Researcher: The target is the sulfur carrier subunit of molybdopterin synthase, or possibly one domain of it, and the binder is a 94-residue minibinder.

Target sequence: MRILYFAWLRQRTGTGMEQVTLPEQVQTVGDLVEWLRTRSPGHARAFAELKTVRAAVNQTYVKLDHSVADGDEVAFFPPVTGG

Starting binder: SSKNAKEEIKKSFKKFKKKAKEQREVIKSDGDFMAILEIMAAHLIYKFADLGQKDPKAKNLYLKGAKIMLKFAKKKGFKEAVEEGKEKIKELEQ

The predicted pose of the binder on its target:
């Protein structure tokens, strides 16, 4: 799975992109967020408040209950004001 | 292979336009829609860079396609897509 981090998520995680192999227990975007929180203090800060995190799976805007798999590209970005 | 790369680039731009139209209809926030467009632009630059690495005979065509998307990202103010896209294009040029 390729993961992209945008805006302040990129700054807090320290990277714009990373490659991961999903643990078996990670089946949704929400599960992925919980698992990513454990990767580093920066990841924990990036995902501290779920209301501030938006996700896309394979360039499609999704909710946290959306399924994920190792072949997916997942992007995380903050809510953008003015929309 | 050159004909195949031209067809892949054309197909990719067609898919980009179609997906943008579909996402516009389901995403109510203009800001969230623009974020999806930035993600789509970054993805397509990466795709063309990857294809150019895998097919050296078509490298210059894929480089051209990636640069077209980079120009689009610059015009839209997609700062993260521009920064990552420049790096991927530089890697392909090596």
């Amino acid at each position: 799975m390729r993961i992209l981090y945008f805006a302040w998520l990129r700054q807090r995680t320290g990277t714009g992109m990373e490659q991961v192999t999903l643990p078996e227990q990670v089946q949704t975007v929400g599960d992925l967020v919980e698992w990513l929180r454990t990767r580093s203090p920066g990841h924990a800060r990036a995902f501290a408040e779920l209301k501030t995190v938006r996700a896309a799976v394979n360039q499609t805007y999704v909710k946290l209950d959306h399924s994920v798999a190792d072949g997916d590209e997942v992007a995380f970005f903050p809510p953008v004001t003015g929309g | 292979s050159s004909k195949n790369a031209k067809e892949e680039i054309k197909k990719s731009f067609k898919k980009f336009k179609k997906k943008a139209k579909e996402q516009r209809e389901v995403i109510k926030s203009d800001g969230d829609f623009m974020a999806i467009l930035e993600i789509m632009a970054a993805h397509l630059i990466y795709k063309f860079a990857d294809l150019g690495q895998k097919d050296p005979k078509a490298k210059n065509l894929y480089l051209k396609g990636a640069k077209i998307m980079l120009k689009f990202a610059k015009k839209k103010g997609f700062k993260e897509a521009v920064e990552e896209g420049k790096e991927k294009i530089k890697e392909l040029e090596q």

Where do they meet?

Modeller: The site spans several of the target's strands, the adjoining loops and a bit of helix. Every structure and binding outcome here is a prediction from a modelled interface, not a measurement. Each variant is compared with the parent, meaning the best design so far.

Researcher: Binder Ile39, on helix 2, rests against target Phe6, Gln59, Ala75 and Phe77. Ile39Leu: keep or toss, binding-wise?

Modeller: Toss; predicted binding worsens. The variant has no reliable modelled placement, so its contacts are unknown. Leucine is similarly hydrophobic but branches differently, which suggests that shape matters here.

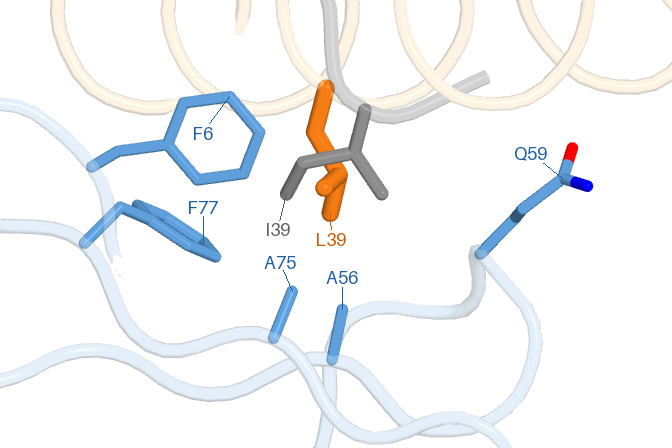
Ile39Leu, with the old side chain gray, the new one orange, and target Phe6, Ala56, Gln59, Ala75 and Phe77 blue. These views use one predicted model apiece and draw its polar contacts as dashes; the text follows the consensus of the predictions, so the two can differ.

Researcher: Next door, binder Met40 lies against target Gln59. How's binding affected by Met40Asn?

Modeller: Negatively, by prediction. Again the complex is too uncertain to read. Short, polar asparagine may be unable to cover the surface that methionine reaches.

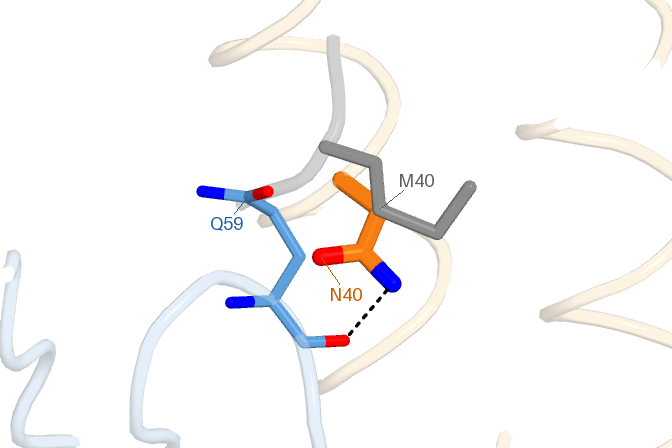
Met40Asn beside target Gln59.

Researcher: On helix 4, binder Glu80 touches target Phe6 and Ala7. Does Glu80Asp strengthen or weaken the complex?

Modeller: It strengthens the predicted complex greatly, and this variant becomes the parent. Asp80 stays against target Phe6, hydrogen-bonds to the backbone of Ala7, and meets Arg10 in a salt bridge. The shorter side chain probably holds the same charge in a better spot. Contacts elsewhere shift too, with binder Tyr46 reaching target Arg2.

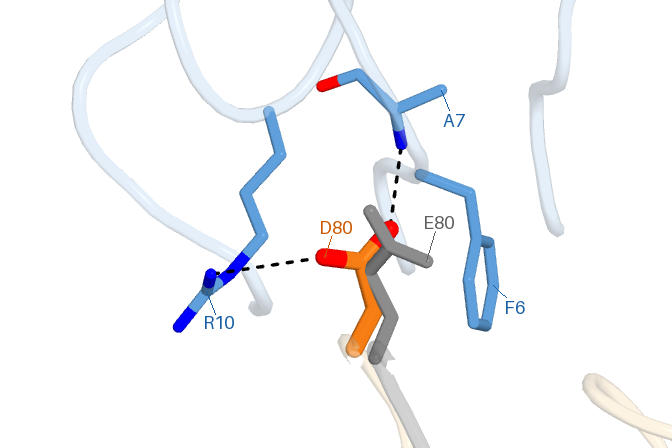
Glu80Asp with target Phe6, Ala7 and Arg10.

Researcher: Binder His43, on helix 2, hydrogen-bonds to target Gln59 and Glu73. Is it correct to say that His43Leu outperforms the parent?

Modeller: No; it is predicted to underperform by a wide margin. Leucine touches both residues and target Leu4, but its side chain cannot hydrogen-bond. It likely covers polar groups while leaving them unsatisfied. Binder Lys19 also loses its bond to the backbone of target Asn58.

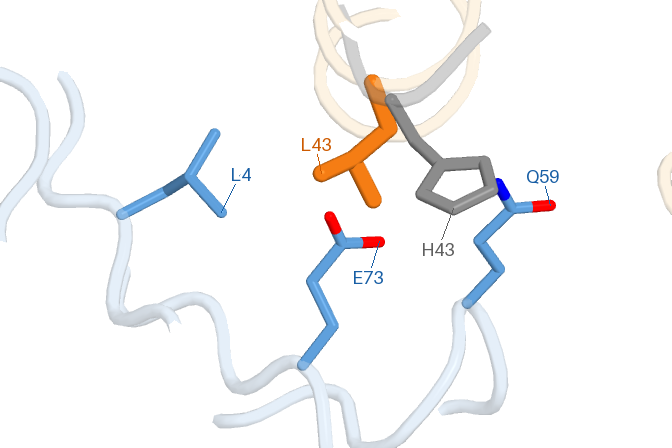
His43Leu with target Leu4, Gln59 and Glu73.

Researcher: In the parent, binder Asp32 on helix 2 forms a salt bridge with target Arg54. What is the net effect of Asp32Leu?

Modeller: A large net gain in predicted binding, so Leu32 is carried forward. It gives up the salt bridge and settles against target Tyr61 and Phe77. Burying those aromatic surfaces is probably worth more than a charge pair that competes with water.

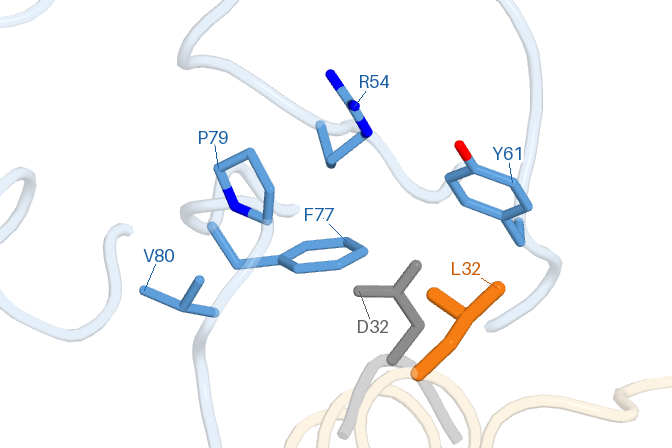
Asp32Leu with target Arg54, Tyr61, Phe77, Pro79 and Val80.

Researcher: With that leucine against target Tyr61 and Phe77, would one anticipate Leu32Asn to bind less well?

Modeller: Yes, much weaker binding is anticipated. Asparagine only grazes target Tyr61, Phe77 and Val80, and some contacts with Phe6 and Arg10 lapse elsewhere. Since it is close to leucine in size, the position seems to need nonpolar character.

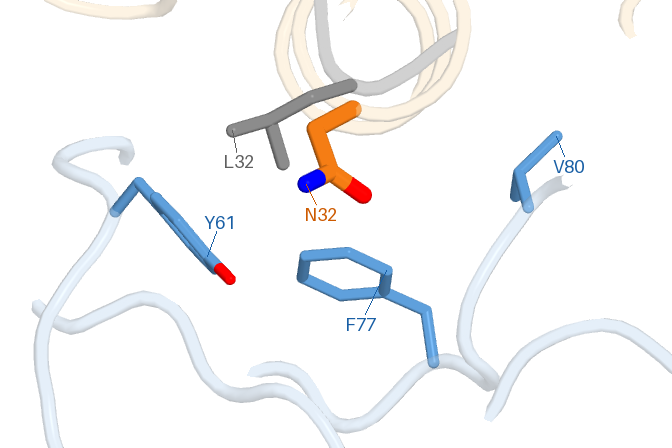
Leu32Asn with target Tyr61, Phe77 and Val80.

Researcher: Binder Asp80 touches target Phe6 and bonds to Arg10 and the Ala7 backbone. Asp80Met: keep or toss?

Modeller: Toss; computed binding worsens sharply. Methionine still touches target Phe6 and Arg10, but the hydrogen bond and salt bridge are gone. Those polar links appear to be what makes this position valuable.

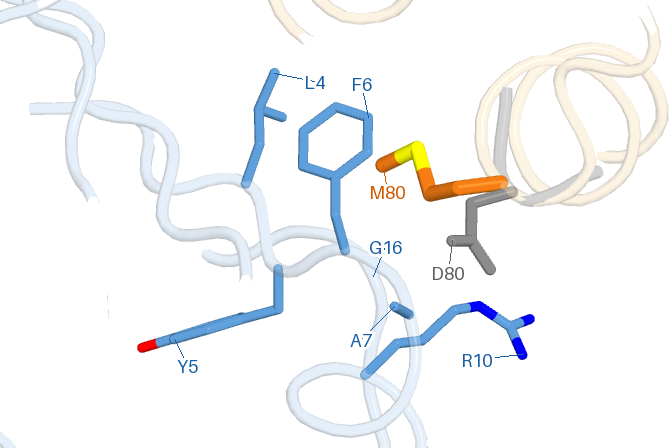
Asp80Met with target residues including Phe6, Ala7 and Arg10.

Researcher: Binder Lys88, on helix 4, just brushes target Met17. How's binding affected by Lys88Phe?

Modeller: Negatively, in the prediction. The ring makes fuller contact with target Met17, but binder Tyr46 loses that same partner, and binder Glu84 sits less closely against target Arg10. The new contact may come at the expense of existing ones.

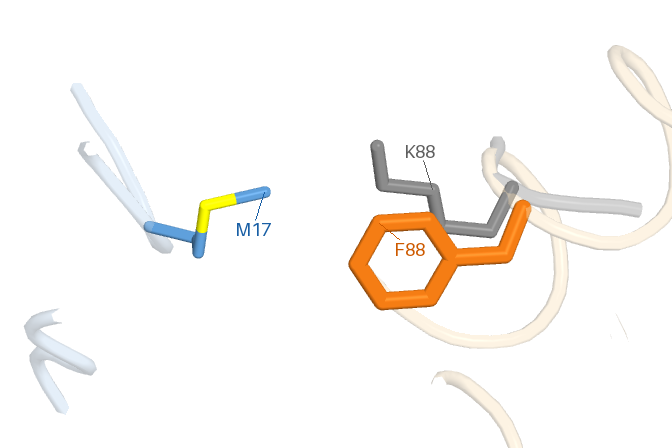
Lys88Phe beside target Met17.

Researcher: On helix 1, binder Lys19 lies along target Gln59 and hydrogen-bonds to Thr60 and the Asn58 backbone. Does Lys19Gly strengthen or weaken the complex?

Modeller: It weakens the modelled complex greatly. Glycine has no side chain and keeps no lasting contact with the target. Losing the hold on that loop is the likely cause, though glycine may also loosen the helix.

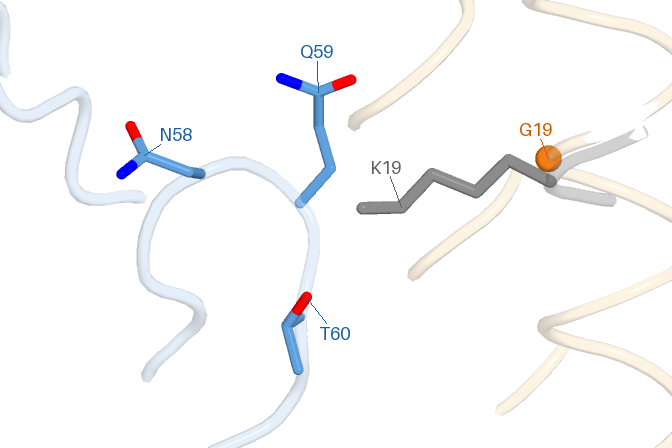
Lys19Gly with target Asn58, Gln59 and Thr60.

Researcher: Binder Lys11, on the same helix, has no regular partner on the target. Is it correct to say that Lys11Asn outperforms the parent?

Modeller: No; predicted performance is on par, and the parent stays. Asparagine doesn't engage the target either, which probably explains the tie. Binder Glu83 loses some contact with target Arg10, at no evident cost.

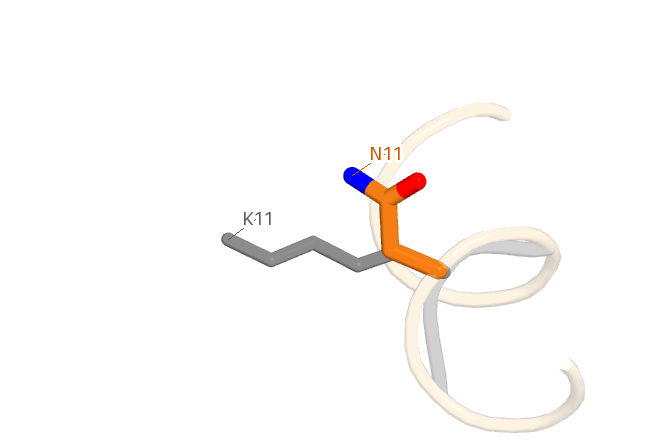
Lys11Asn, with no target residue near enough to draw.

Researcher: Binder Ala42, on helix 2, touches target Phe6. What is the net effect of Ala42Met?

Modeller: No net effect on computed binding, so alanine remains. Methionine reaches target Leu4 as well as Phe6. Perhaps the cost of ordering a flexible side chain cancels the added contact.

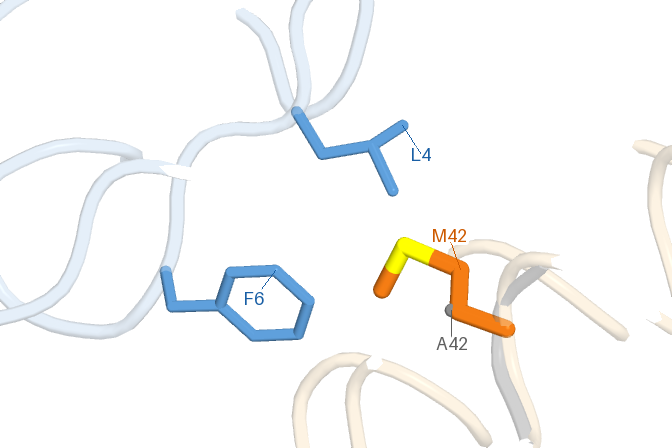
Ala42Met with target Leu4 and Phe6.

Researcher: Binder Lys76, on helix 3, makes no persistent target contact. Would one anticipate Lys76His to bind less well?

Modeller: No, comparable binding is anticipated, and the parent stands. Histidine also stays off the interface. Binder Lys19 loses its bond to the target's Asn58 backbone, suggesting that this particular bond is dispensable.

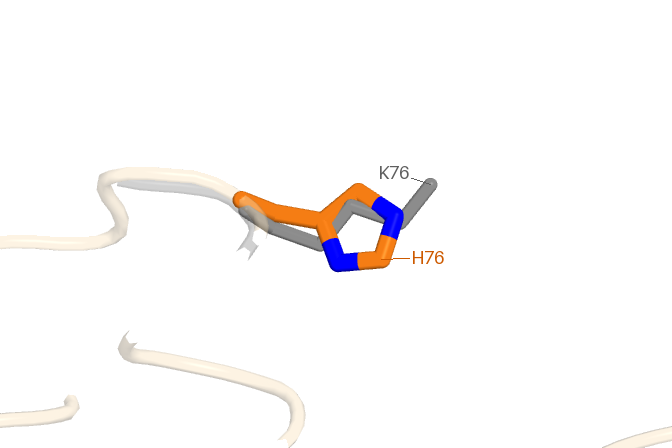
Lys76His, with no target residue close enough to show.

Researcher: Back to binder Ile39, among target Phe6, Gln59, Ala75 and Phe77. Ile39Pro: keep or toss?

Modeller: Toss; binding is predicted to worsen. Proline keeps the other partners but misses target Gln59, and binder Leu32 loses target Phe77, although binder Gln23 and Ile27 gain contacts around target Tyr61. Proline may distort helix 2, and as with leucine, its shape may fit less well than isoleucine's.

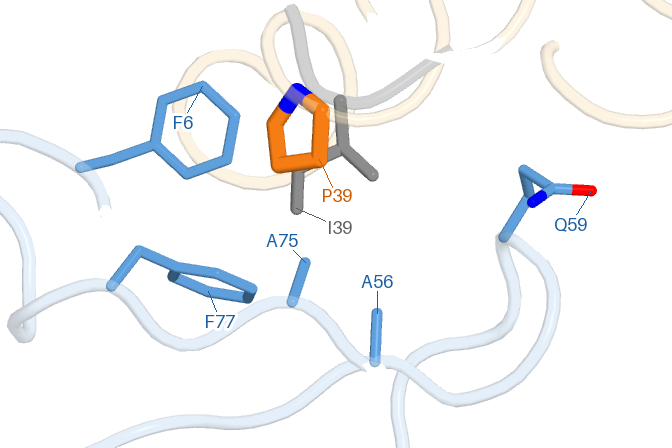
Ile39Pro with target Phe6, Ala56, Gln59, Ala75 and Phe77.

Researcher: Binder Gly31, on helix 2, has no stable contact with the target. How's binding affected by Gly31Asn?

Modeller: It isn't, really, according to the prediction, so glycine stays. Asparagine touches target Val80 and hydrogen-bonds to the Thr81 backbone. These lie in the target's tail, which may be too mobile to reward the contact.

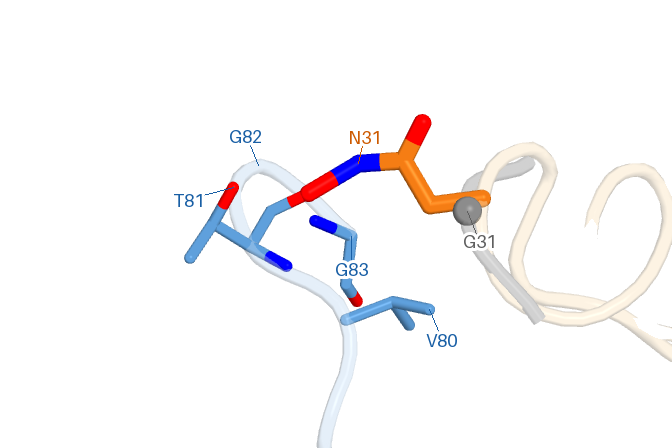
Gly31Asn with target Val80, Thr81, Gly82 and Gly83.

Researcher: On helix 4, binder Glu84 touches target Gly16 and forms a salt bridge with Arg10. Does Glu84Met strengthen or weaken the complex?

Modeller: It is predicted to strengthen it, and this variant becomes the parent. Methionine stays against target Arg10 and Gly16 and adds Leu4 and Phe6. That hydrophobic contact probably outweighs the lost salt bridge, especially as binder Asp80 and Glu83 still pair with the arginine.

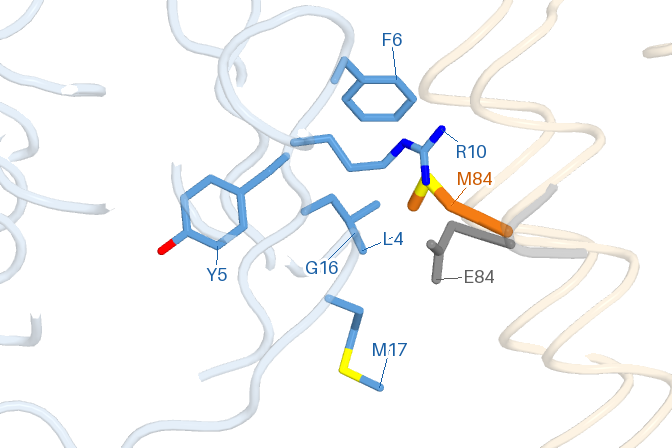
Glu84Met with target residues including Leu4, Phe6, Arg10 and Gly16.

Researcher: Binder Leu32 still rests on target Tyr61 and Phe77. Is it correct to say that Leu32Asp outperforms this parent?

Modeller: No; it underperforms in the prediction. Aspartate restores the salt bridge to target Arg54 but leaves the aromatic rings. As with asparagine, a polar group seems a poor substitute for hydrophobic contact here.

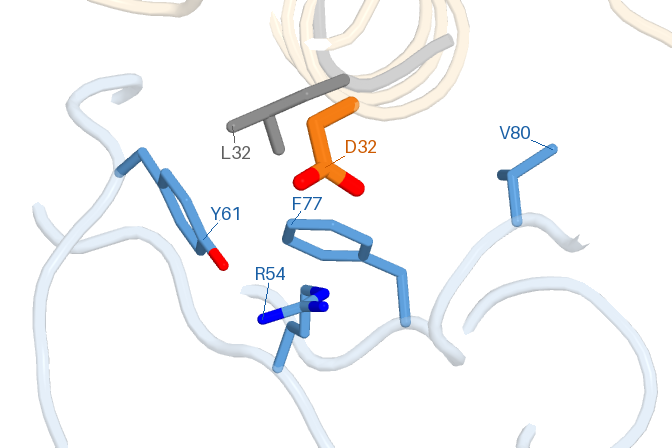
Leu32Asp with target Arg54, Tyr61, Phe77 and Val80.

Researcher: Binder Tyr46, on helix 2, lies against target Arg2, Leu4 and Met17. What is the net effect of Tyr46Met?

Modeller: No net effect is predicted, so tyrosine is retained. Methionine keeps the same partners, while binder Lys88 gains target Met17 and binder Met84 loses target Arg10. A large, mostly nonpolar side chain appears sufficient, with or without a ring.

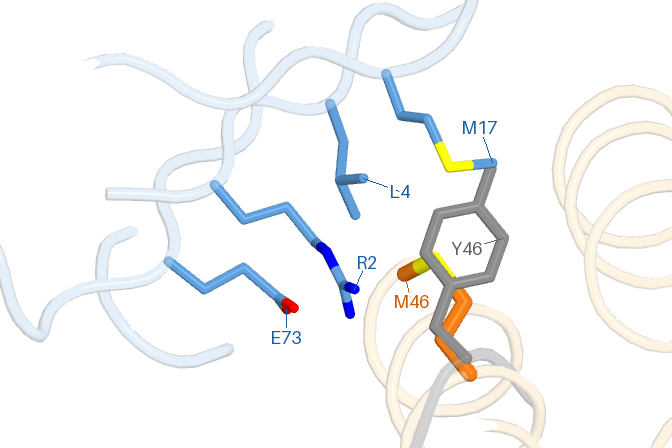
Tyr46Met with target Arg2, Leu4, Met17 and Glu73.

Researcher: Binder Glu38, also on helix 2, touches target Phe6. Would one anticipate Glu38Tyr to bind less well?

Modeller: Yes, far weaker binding is anticipated. Tyrosine touches target Phe6 too, so the contacts don't explain the drop.

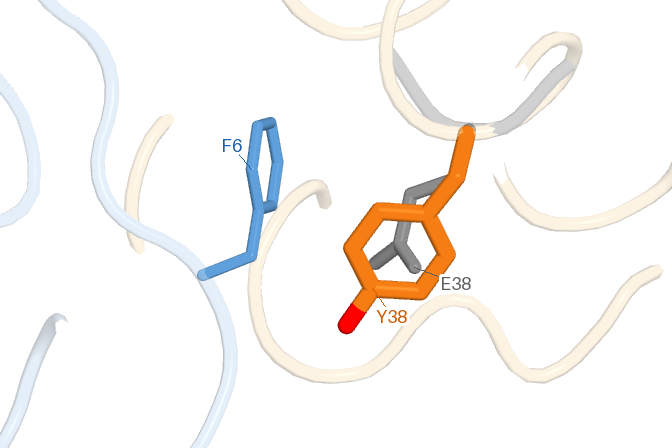
Glu38Tyr beside target Phe6.

Researcher: Which design ranks best overall?

Modeller: Asp32Leu + Glu80Asp + Glu84Met. It is predicted to bind far better than the start, and its interface is modelled with confidence.

Its sequence: SSKNAKEEIKKSFKKFKKKAKEQREVIKSDGLFMAILEIMAAHLIYKFADLGQKDPKAKNLYLKGAKIMLKFAKKKGFKDAVEMGKEKIKELEQ

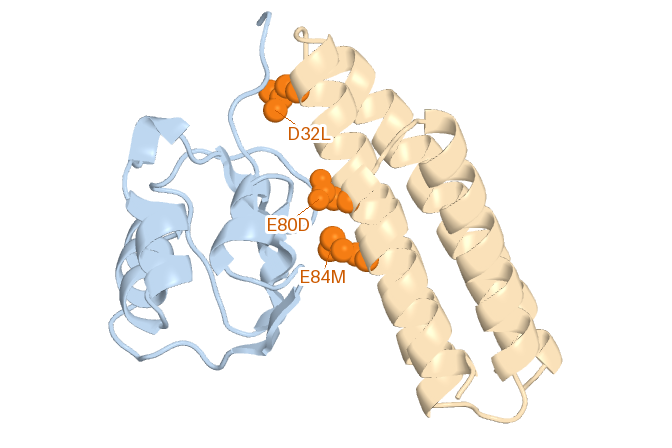
The whole final complex, with the target pale blue, the binder pale orange and the side chains that differ from the start as orange spheres.

Researcher: So what does this target want from a binder?

Modeller: The predictions favor well-fitted hydrophobic side chains over its nonpolar patches: binder Leu32 on target Tyr61 and Phe77, binder Ile39 among target Phe6, Ala75 and Phe77, and binder Met84 on target Leu4 and Phe6. Binder position 46 accepts tyrosine or methionine.

They also favor precisely placed polar groups: a short acid at binder position 80 for target Arg10 and the Ala7 backbone, binder His43 for target Gln59 and Glu73, and binder Lys19 for the loop around target Thr60. Binder Asp50 and Glu83 pair with target Arg2 and Arg10 respectively, though no variant tests them.

On the binder, the predictions argue against polar residues at 32, leucine or proline at 39, asparagine at 40, tyrosine at 38, phenylalanine at 88, and removing the hydrogen-bonding groups at 19, 43 or 80. Extra contact alone, as at 31 and 42, brings no expected gain; they favor side chains that match both the shape and the chemistry of the patch they face.